Q: The target is the retrovirus-related Pol polyprotein from transposon TNT 1-94 of Pentapetalae.

Target sequence: MKQKYQGNTRVKRAQLQALRKEFEILHMKAGKTVNDFFARTLTIANRLKANGENKGDAGVVEKNLRSMTPKFNYVVCSIEESKDTSTITIDELQSSLLVHEKCMSSPVADEQALKIAHGEQSGGRG

Starting minibinder: SSEEEEEEDRAEIRRLIRELLRAAADNPEKRPSIAYVIRLLLNGSGFSLKQIARVLRRMLRMARQ

In silico complex, binder last:
Amino acid sequence: MKQKYQGNTRVKRAQLQALRKEFEILHMKAGKTVNDFFARTLTIANRLKANGENKGDAGVVEKNLRSMTPKFNYVVCSIEESKDTSTITIDELQSSLLVHEKCMSSPVADEQALKIAHGEQSGGRG
Amino acid sequence: SSEEEEEEDRAEIRRLIRELLRAAADNPEKRPSIAYVIRLLLNGSGFSLKQIARVLRRMLRMARQ
Repeated sequence: MKQKYQGNTRVKRAQLQALRKEFEILHMKAGKTVNDFFARTLTIANRLKANGENKGDAGVVEKNLRSMTPKFNYVVCSIEESKDTSTITIDELQSSLLVHEKCMSSPVADEQALKIAHGEQSGGRG
Repeated sequence: SSEEEEEEDRAEIRRLIRELLRAAADNPEKRPSIAYVIRLLLNGSGFSLKQIARVLRRMLRMARQ
């Protein structure tokens, strides 16, 4: 029934503390992809779970949203306003961010924003 | 009336977009993500006019920093 006592407890506690620190300092690095970042956060979150600390989807989602590079600041704002981030899954967030990552660097996005602004000015002909 | 309120919201959204695009012209690294999110808000389903305005106001605050 009981396992080894103080030796296992001390080793388990040290492992958990190291993993907690690793998770805490983790952030998306400039020039790295959304997939690279999520792979790292999931690896650490799974190791935490194996050591008795389950961050859950909500915990990983919150961490990832807080730890993106600045180019994602506006996308994160839109996600937080439109979704209950405590209930979306890690896969849902990752899939969404992959689309946004690809689309944000497109010159087409600049052209479409300009068309929207011009359409407003053109619509003033009434 | 709700029709008048809706038109006021649309006018506010148009104003915020113009200000955001002006801020983006001064910050080339921010420009693609600002332009993309403006398109996302206006073309995406599931955003109310109030939500669009709230996101645009937050974006403008960040863009001016």

A: All structures and binding changes here are computational predictions, not experimental observations.

Q: In binder helix 3, Met62 rests against the target's Asn73, Tyr74 and Cys77. What does Met62Ile do?

A: It is expected to enhance affinity, and becomes the current lead. Ile62 keeps the Asn73 and Tyr74 contacts, while binder Met59 takes over Cys77 and binder Ala63 reaches Tyr74. The shorter, branched side chain may let its neighbours settle closer.

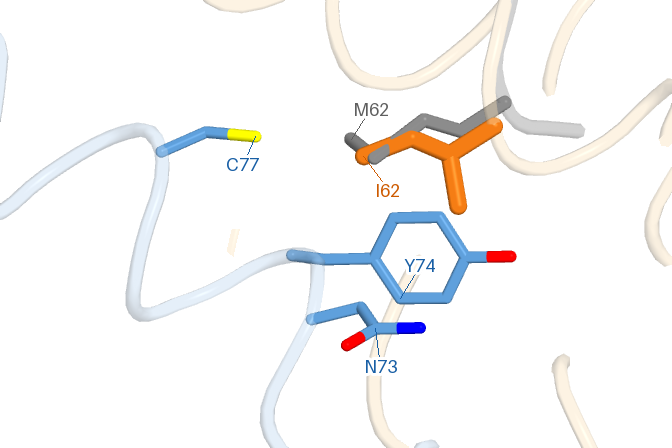
Met62Ile beside target Asn73, Tyr74 and Cys77, with the old side chain gray, the new one orange and target residues blue. In every panel, a dashed line is a polar contact in that particular model; only those that persist from model to model count as bonds in the text.

Q: Arg54, on the same helix, forms a salt bridge with target Glu81. How does Arg54Trp fare?

A: Predicted binding is far weaker. The variant cannot be placed reliably, so its contacts are unknown, but replacing a charge partner with a bulky neutral ring is a plausible cause.

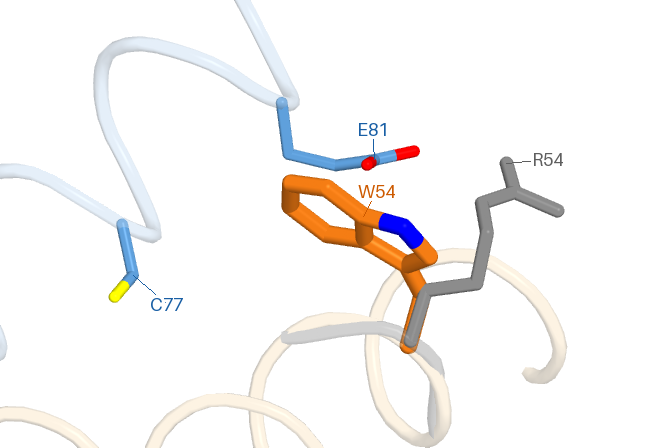
Arg54Trp laid onto the earlier design's pose, near target Cys77 and Glu81.

Q: What about Leu21Ala in helix 1, where leucine touches target Ala113 and Leu114?

A: Predicted affinity hardly moves, so leucine stays. Alanine only grazes target Leu114 and His118, and nearby helix 1 contacts loosen, suggesting that this patch contributes little.

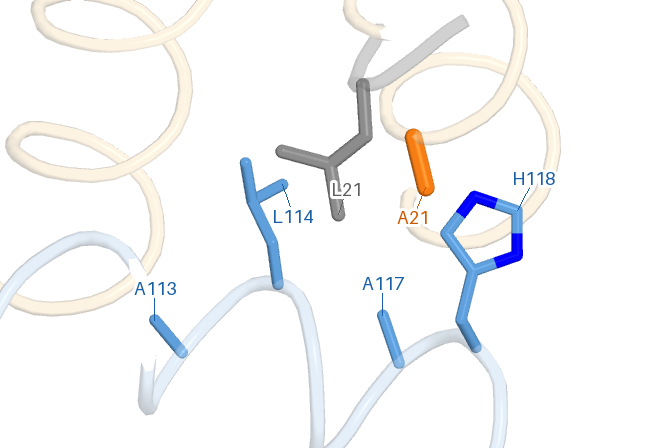
Leu21Ala with target Ala113, Leu114, Ala117 and His118.

Q: Ile34 in helix 2 lies against target Tyr74. What happens with Ile34Phe?

A: There is a large predicted loss. Phenylalanine still meets Tyr74, but binder Ala63 no longer does. The larger ring may disturb the fit around the tyrosine, though the contacts alone hardly explain so steep a drop.

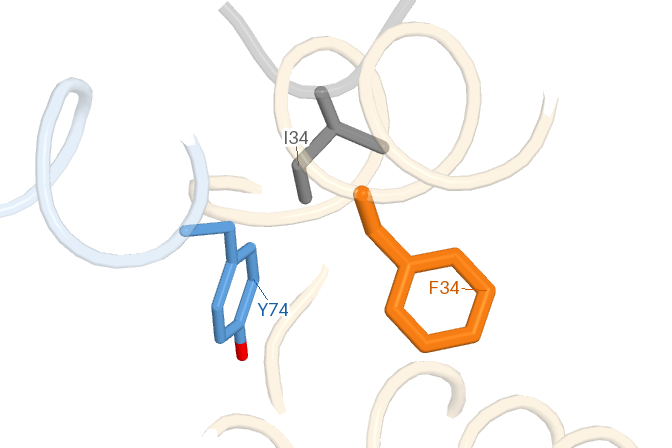
Ile34Phe next to target Tyr74.

Q: Tyr36, also in helix 2, hydrogen-bonds to target His100 and touches it, Cys103 and Met104. And Tyr36Ile?

A: This variant is predicted to bind much worse. Ile36 touches the same residues plus target Ala109, but lacks the hydrogen bond, and binder Ile17 and Arg18 lose hold of target Ala117. The cost may reflect how this particular design shifts, rather than the missing hydroxyl alone.

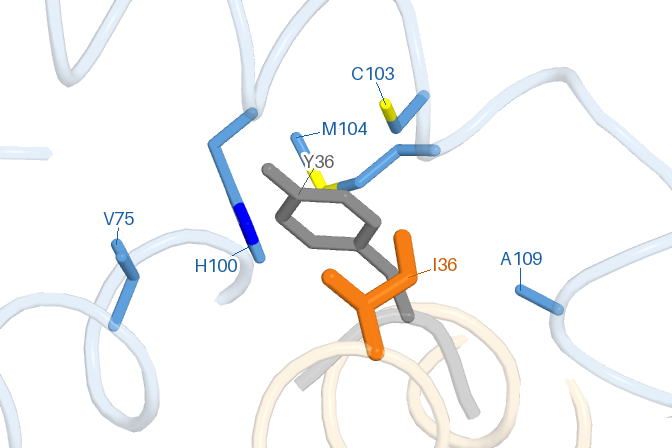
Tyr36Ile among target His100, Cys103, Met104 and Ala109.

Q: Pro32, early in helix 2, only brushes target Met104. What comes of Pro32Lys?

A: It is predicted to strengthen binding, and joins Met62Ile in the current lead. Lys32 forms a salt bridge with target Asp110. That charge pair probably outweighs the contacts lost at target Ile116 and Ala117.

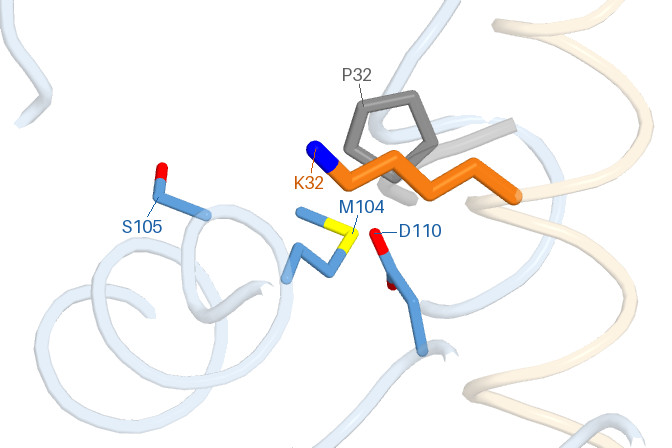
Pro32Lys with target Met104, Ser105 and Asp110.

Q: Nearby, binder Lys30 leans on target Tyr74. How about Lys30Leu?

A: It is expected to reduce affinity sharply. Leucine scarcely reaches Tyr74, and binder Tyr36 loses its hydrogen bond to target His100. Lysine's long, flexible chain may lie along the ring in a way that branched leucine cannot.

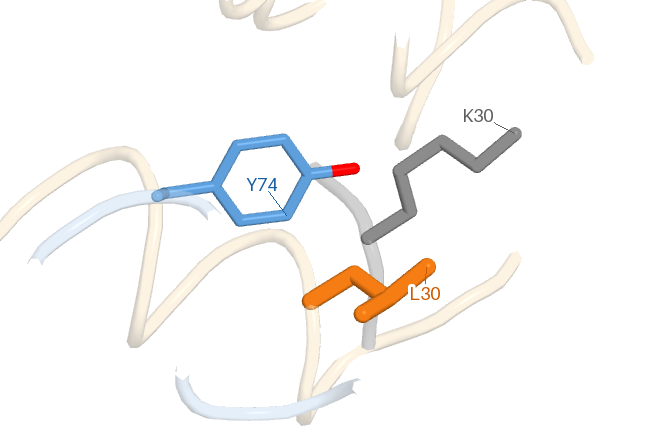
Lys30Leu beside target Tyr74.

Q: Ala35 in helix 2 makes only glancing contact with target Ala113. Does Ala35Ser matter?

A: Predicted binding is about the same, and the mutation is not kept. Serine hydrogen-bonds to target Asp110, but that may merely repay the cost of displacing water from both groups.

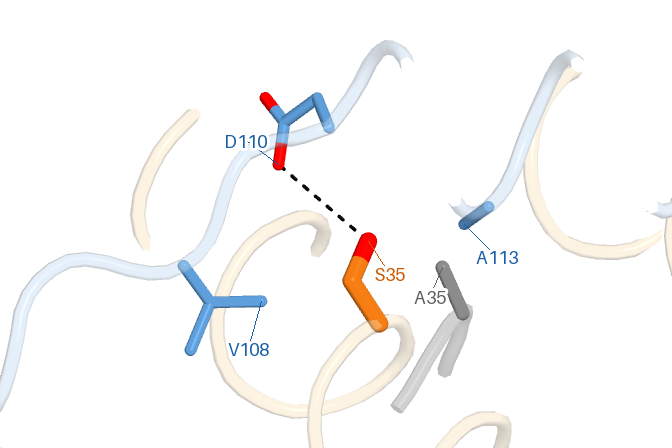
Ala35Ser near target Val108, Asp110 and Ala113.

Q: Binder Tyr36 still sits on target His100, Cys103 and Met104. What does Tyr36Leu give?

A: No clear predicted change, so tyrosine stays. Leucine covers the same patch without the hydrogen bond, while binder Lys32 gains one to the backbone of target Met104, possibly compensating.

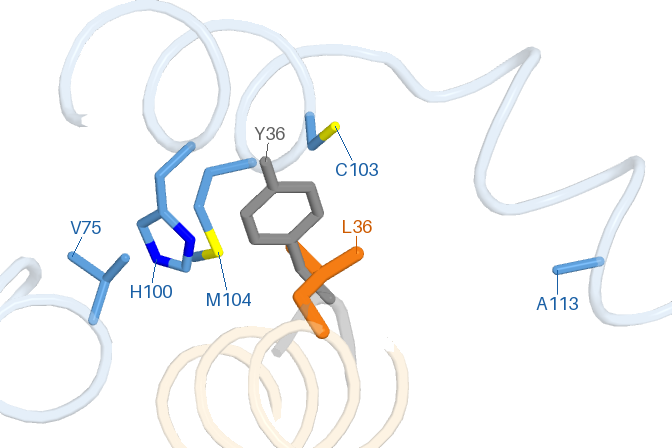
Tyr36Leu facing target His100, Cys103 and Met104.

Q: In the current lead, Leu21 touches target Ala117. What about Leu21Gln?

A: Affinity is expected to stay level, and the current lead stands. Glutamine contacts target Ile116 and hydrogen-bonds to its backbone. As with alanine, the position seems tolerant.

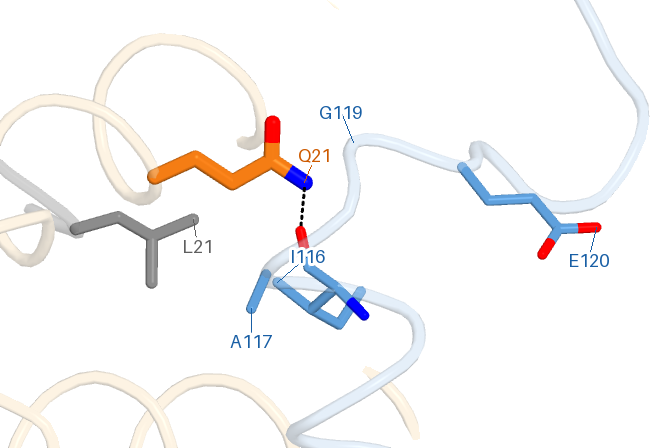
Leu21Gln alongside target Ile116 and Ala117.

Q: How does Tyr36Ile behave at the target's His100, Cys103 and Met104 patch, now that the binder carries Lys32?

A: This time predicted binding is essentially unchanged, and the variant is not adopted. Ile36 retains the packing, and Lys32 hydrogen-bonds to the target backbone at Met104 and Ser106. Only Pro32Lys separates this from the earlier Tyr36Ile variant, so its extra anchoring probably makes tyrosine dispensable.

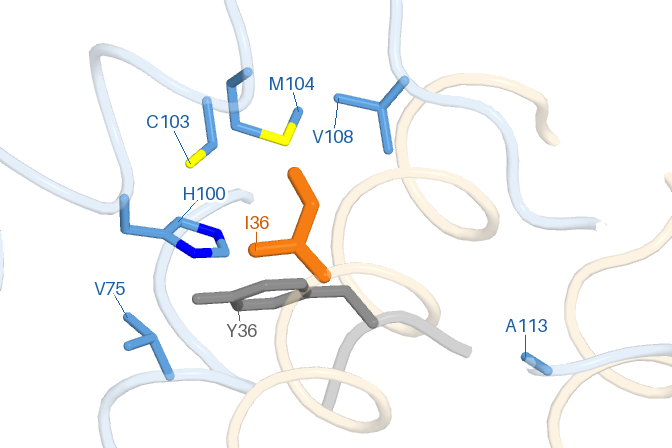
Tyr36Ile with target His100, Cys103, Met104 and Val108.

Q: Val37 in helix 2 nestles against target Tyr74 and Val75. What is the effect of Val37Tyr?

A: A large predicted loss, with no trustworthy bound arrangement to inspect. A space that suits valine probably cannot hold a big ring with a polar tip.

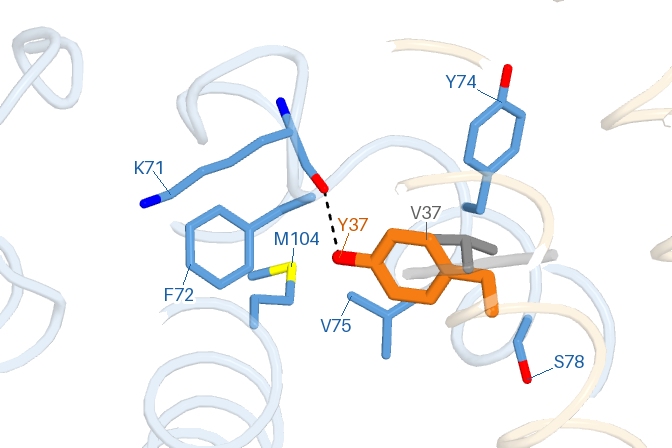
Val37Tyr amid target Lys71, Tyr74, Val75 and Ser78.

Q: Phe47, in a binder loop, covers target Glu81 and Ser82. And Phe47Asn?

A: It is predicted to weaken binding. Asparagine finds no lasting contact, and binder Tyr36 and Leu40 lose interactions with target His100. A small polar group likely cannot replace the ring's broad surface.

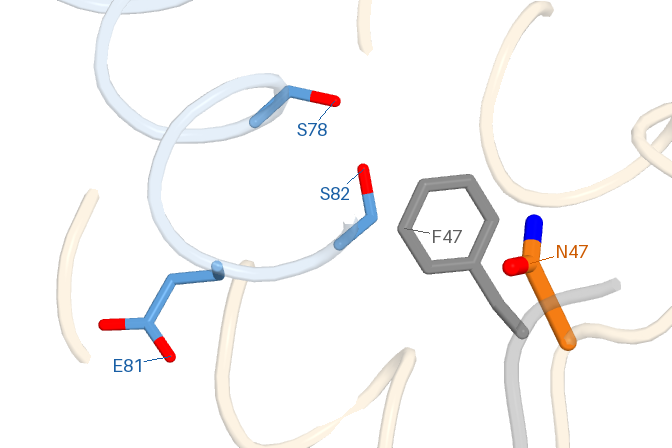
Phe47Asn near target Ser78, Glu81 and Ser82.

Q: Ser33 in helix 2 skims target Lys71, Tyr74 and Met104. What does Ser33Ala change?

A: It is predicted to bind about equally well, so serine remains. Alanine settles against Lys71 and Tyr74, which suggests that neither the hydroxyl nor this modest packing counts for much.

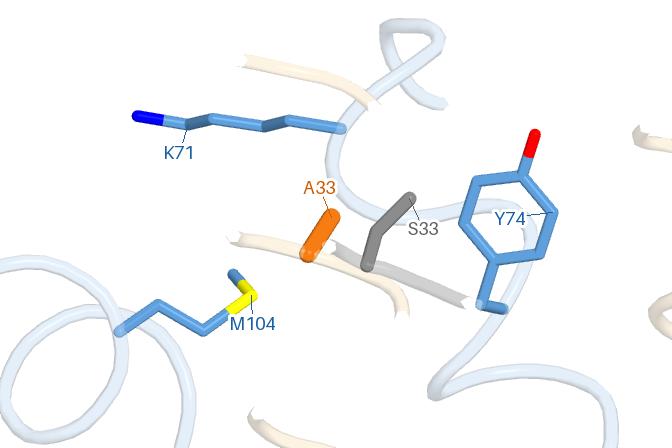
Ser33Ala with target Lys71, Tyr74 and Met104.

Q: Val55 in helix 3 meets target Cys77, Ser78 and Glu81. How does Val55Phe do?

A: Predicted binding is much weaker, and how the variant would sit is uncertain. Valine lies right against the target helix, so a phenyl ring may force the surfaces apart.

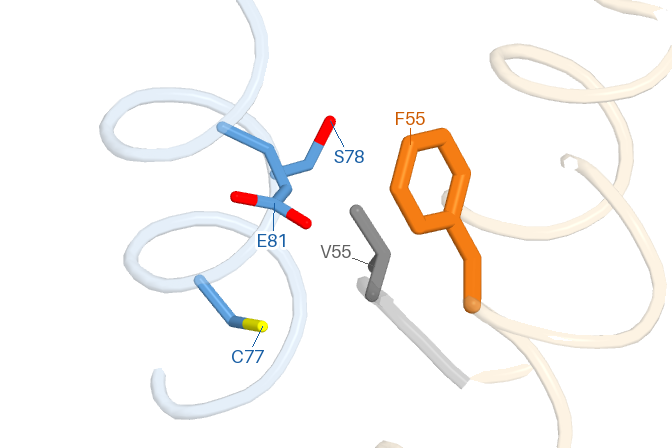
Val55Phe opposite target Cys77, Ser78 and Glu81.

Q: Back at the binder loop over target Glu81 and Ser82, what about Phe47Ile?

A: That variant is predicted to bind worse. Isoleucine just grazes Ser82. Taken with asparagine, this suggests that the position needs the ring's reach and shape, beyond simple hydrophobicity.

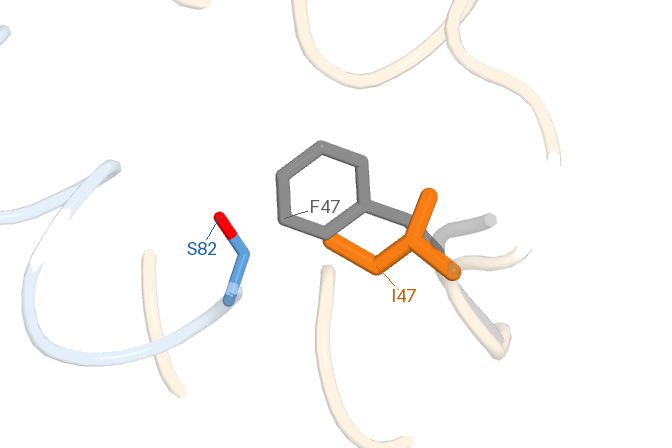
Phe47Ile near target Ser82, with the old binder laid onto the new pose.

Q: Arg58 in helix 3 lies on target Cys77 and forms a salt bridge with Glu80. What follows from Arg58Lys?

A: It is expected to reduce affinity. Lysine pairs with target Glu81 instead and leaves Cys77. Since the charge is preserved, arginine's length and broad guanidinium group probably matter.

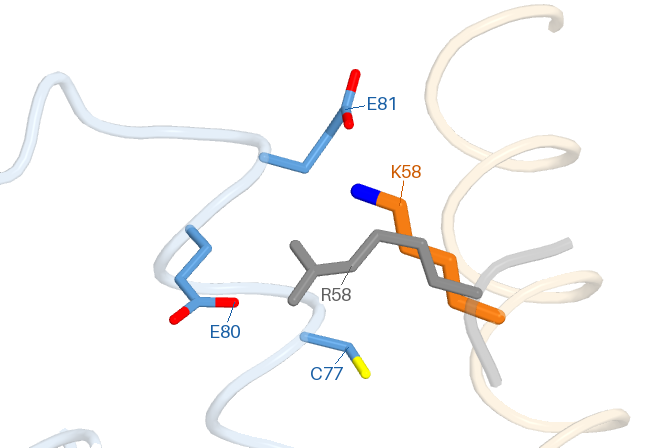
Arg58Lys beside target Cys77, Glu80 and Glu81.

Q: Which design comes out best overall?

A: Met62Ile + Pro32Lys, which is predicted to bind far better than the start, with a confidently modelled interface.

Final sequence: SSEEEEEEDRAEIRRLIRELLRAAADNPEKRKSIAYVIRLLLNGSGFSLKQIARVLRRMLRIARQ

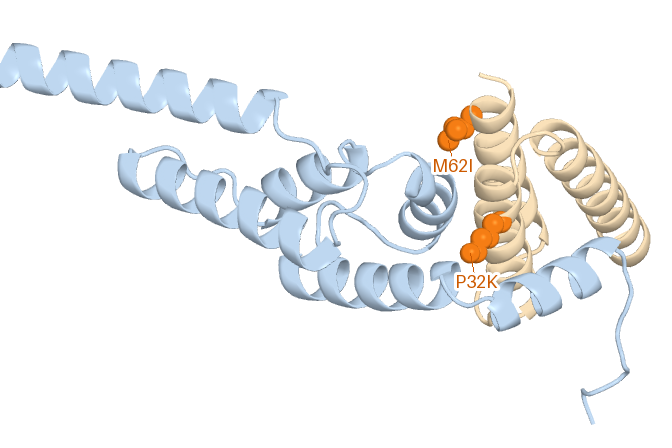
The final complex, with the target pale blue, the binder pale orange and the side chains from Met62Ile + Pro32Lys as orange spheres.

Q: What does this target want from a binder?

A: The predictions favor a close fit along the target helix bearing Tyr74 and Cys77, using compact, branched binder residues Ile34, Val37, Val55 and Ile62, with the long chain of Lys30 alongside. They also favor positive partners for the target's acids: Lys32 for Asp110, Arg54 for Glu81 and Arg58 for Glu80. Binder position 47 does best with its phenyl ring. Position 36 accepts leucine or isoleucine for tyrosine when Lys32 is present, and positions 21, 33 and 35 tolerate the mutations tried.

The predictions argue against aromatic bulk at binder positions 34, 37, 54 and 55, and against shortening Lys30, Phe47 or Arg58.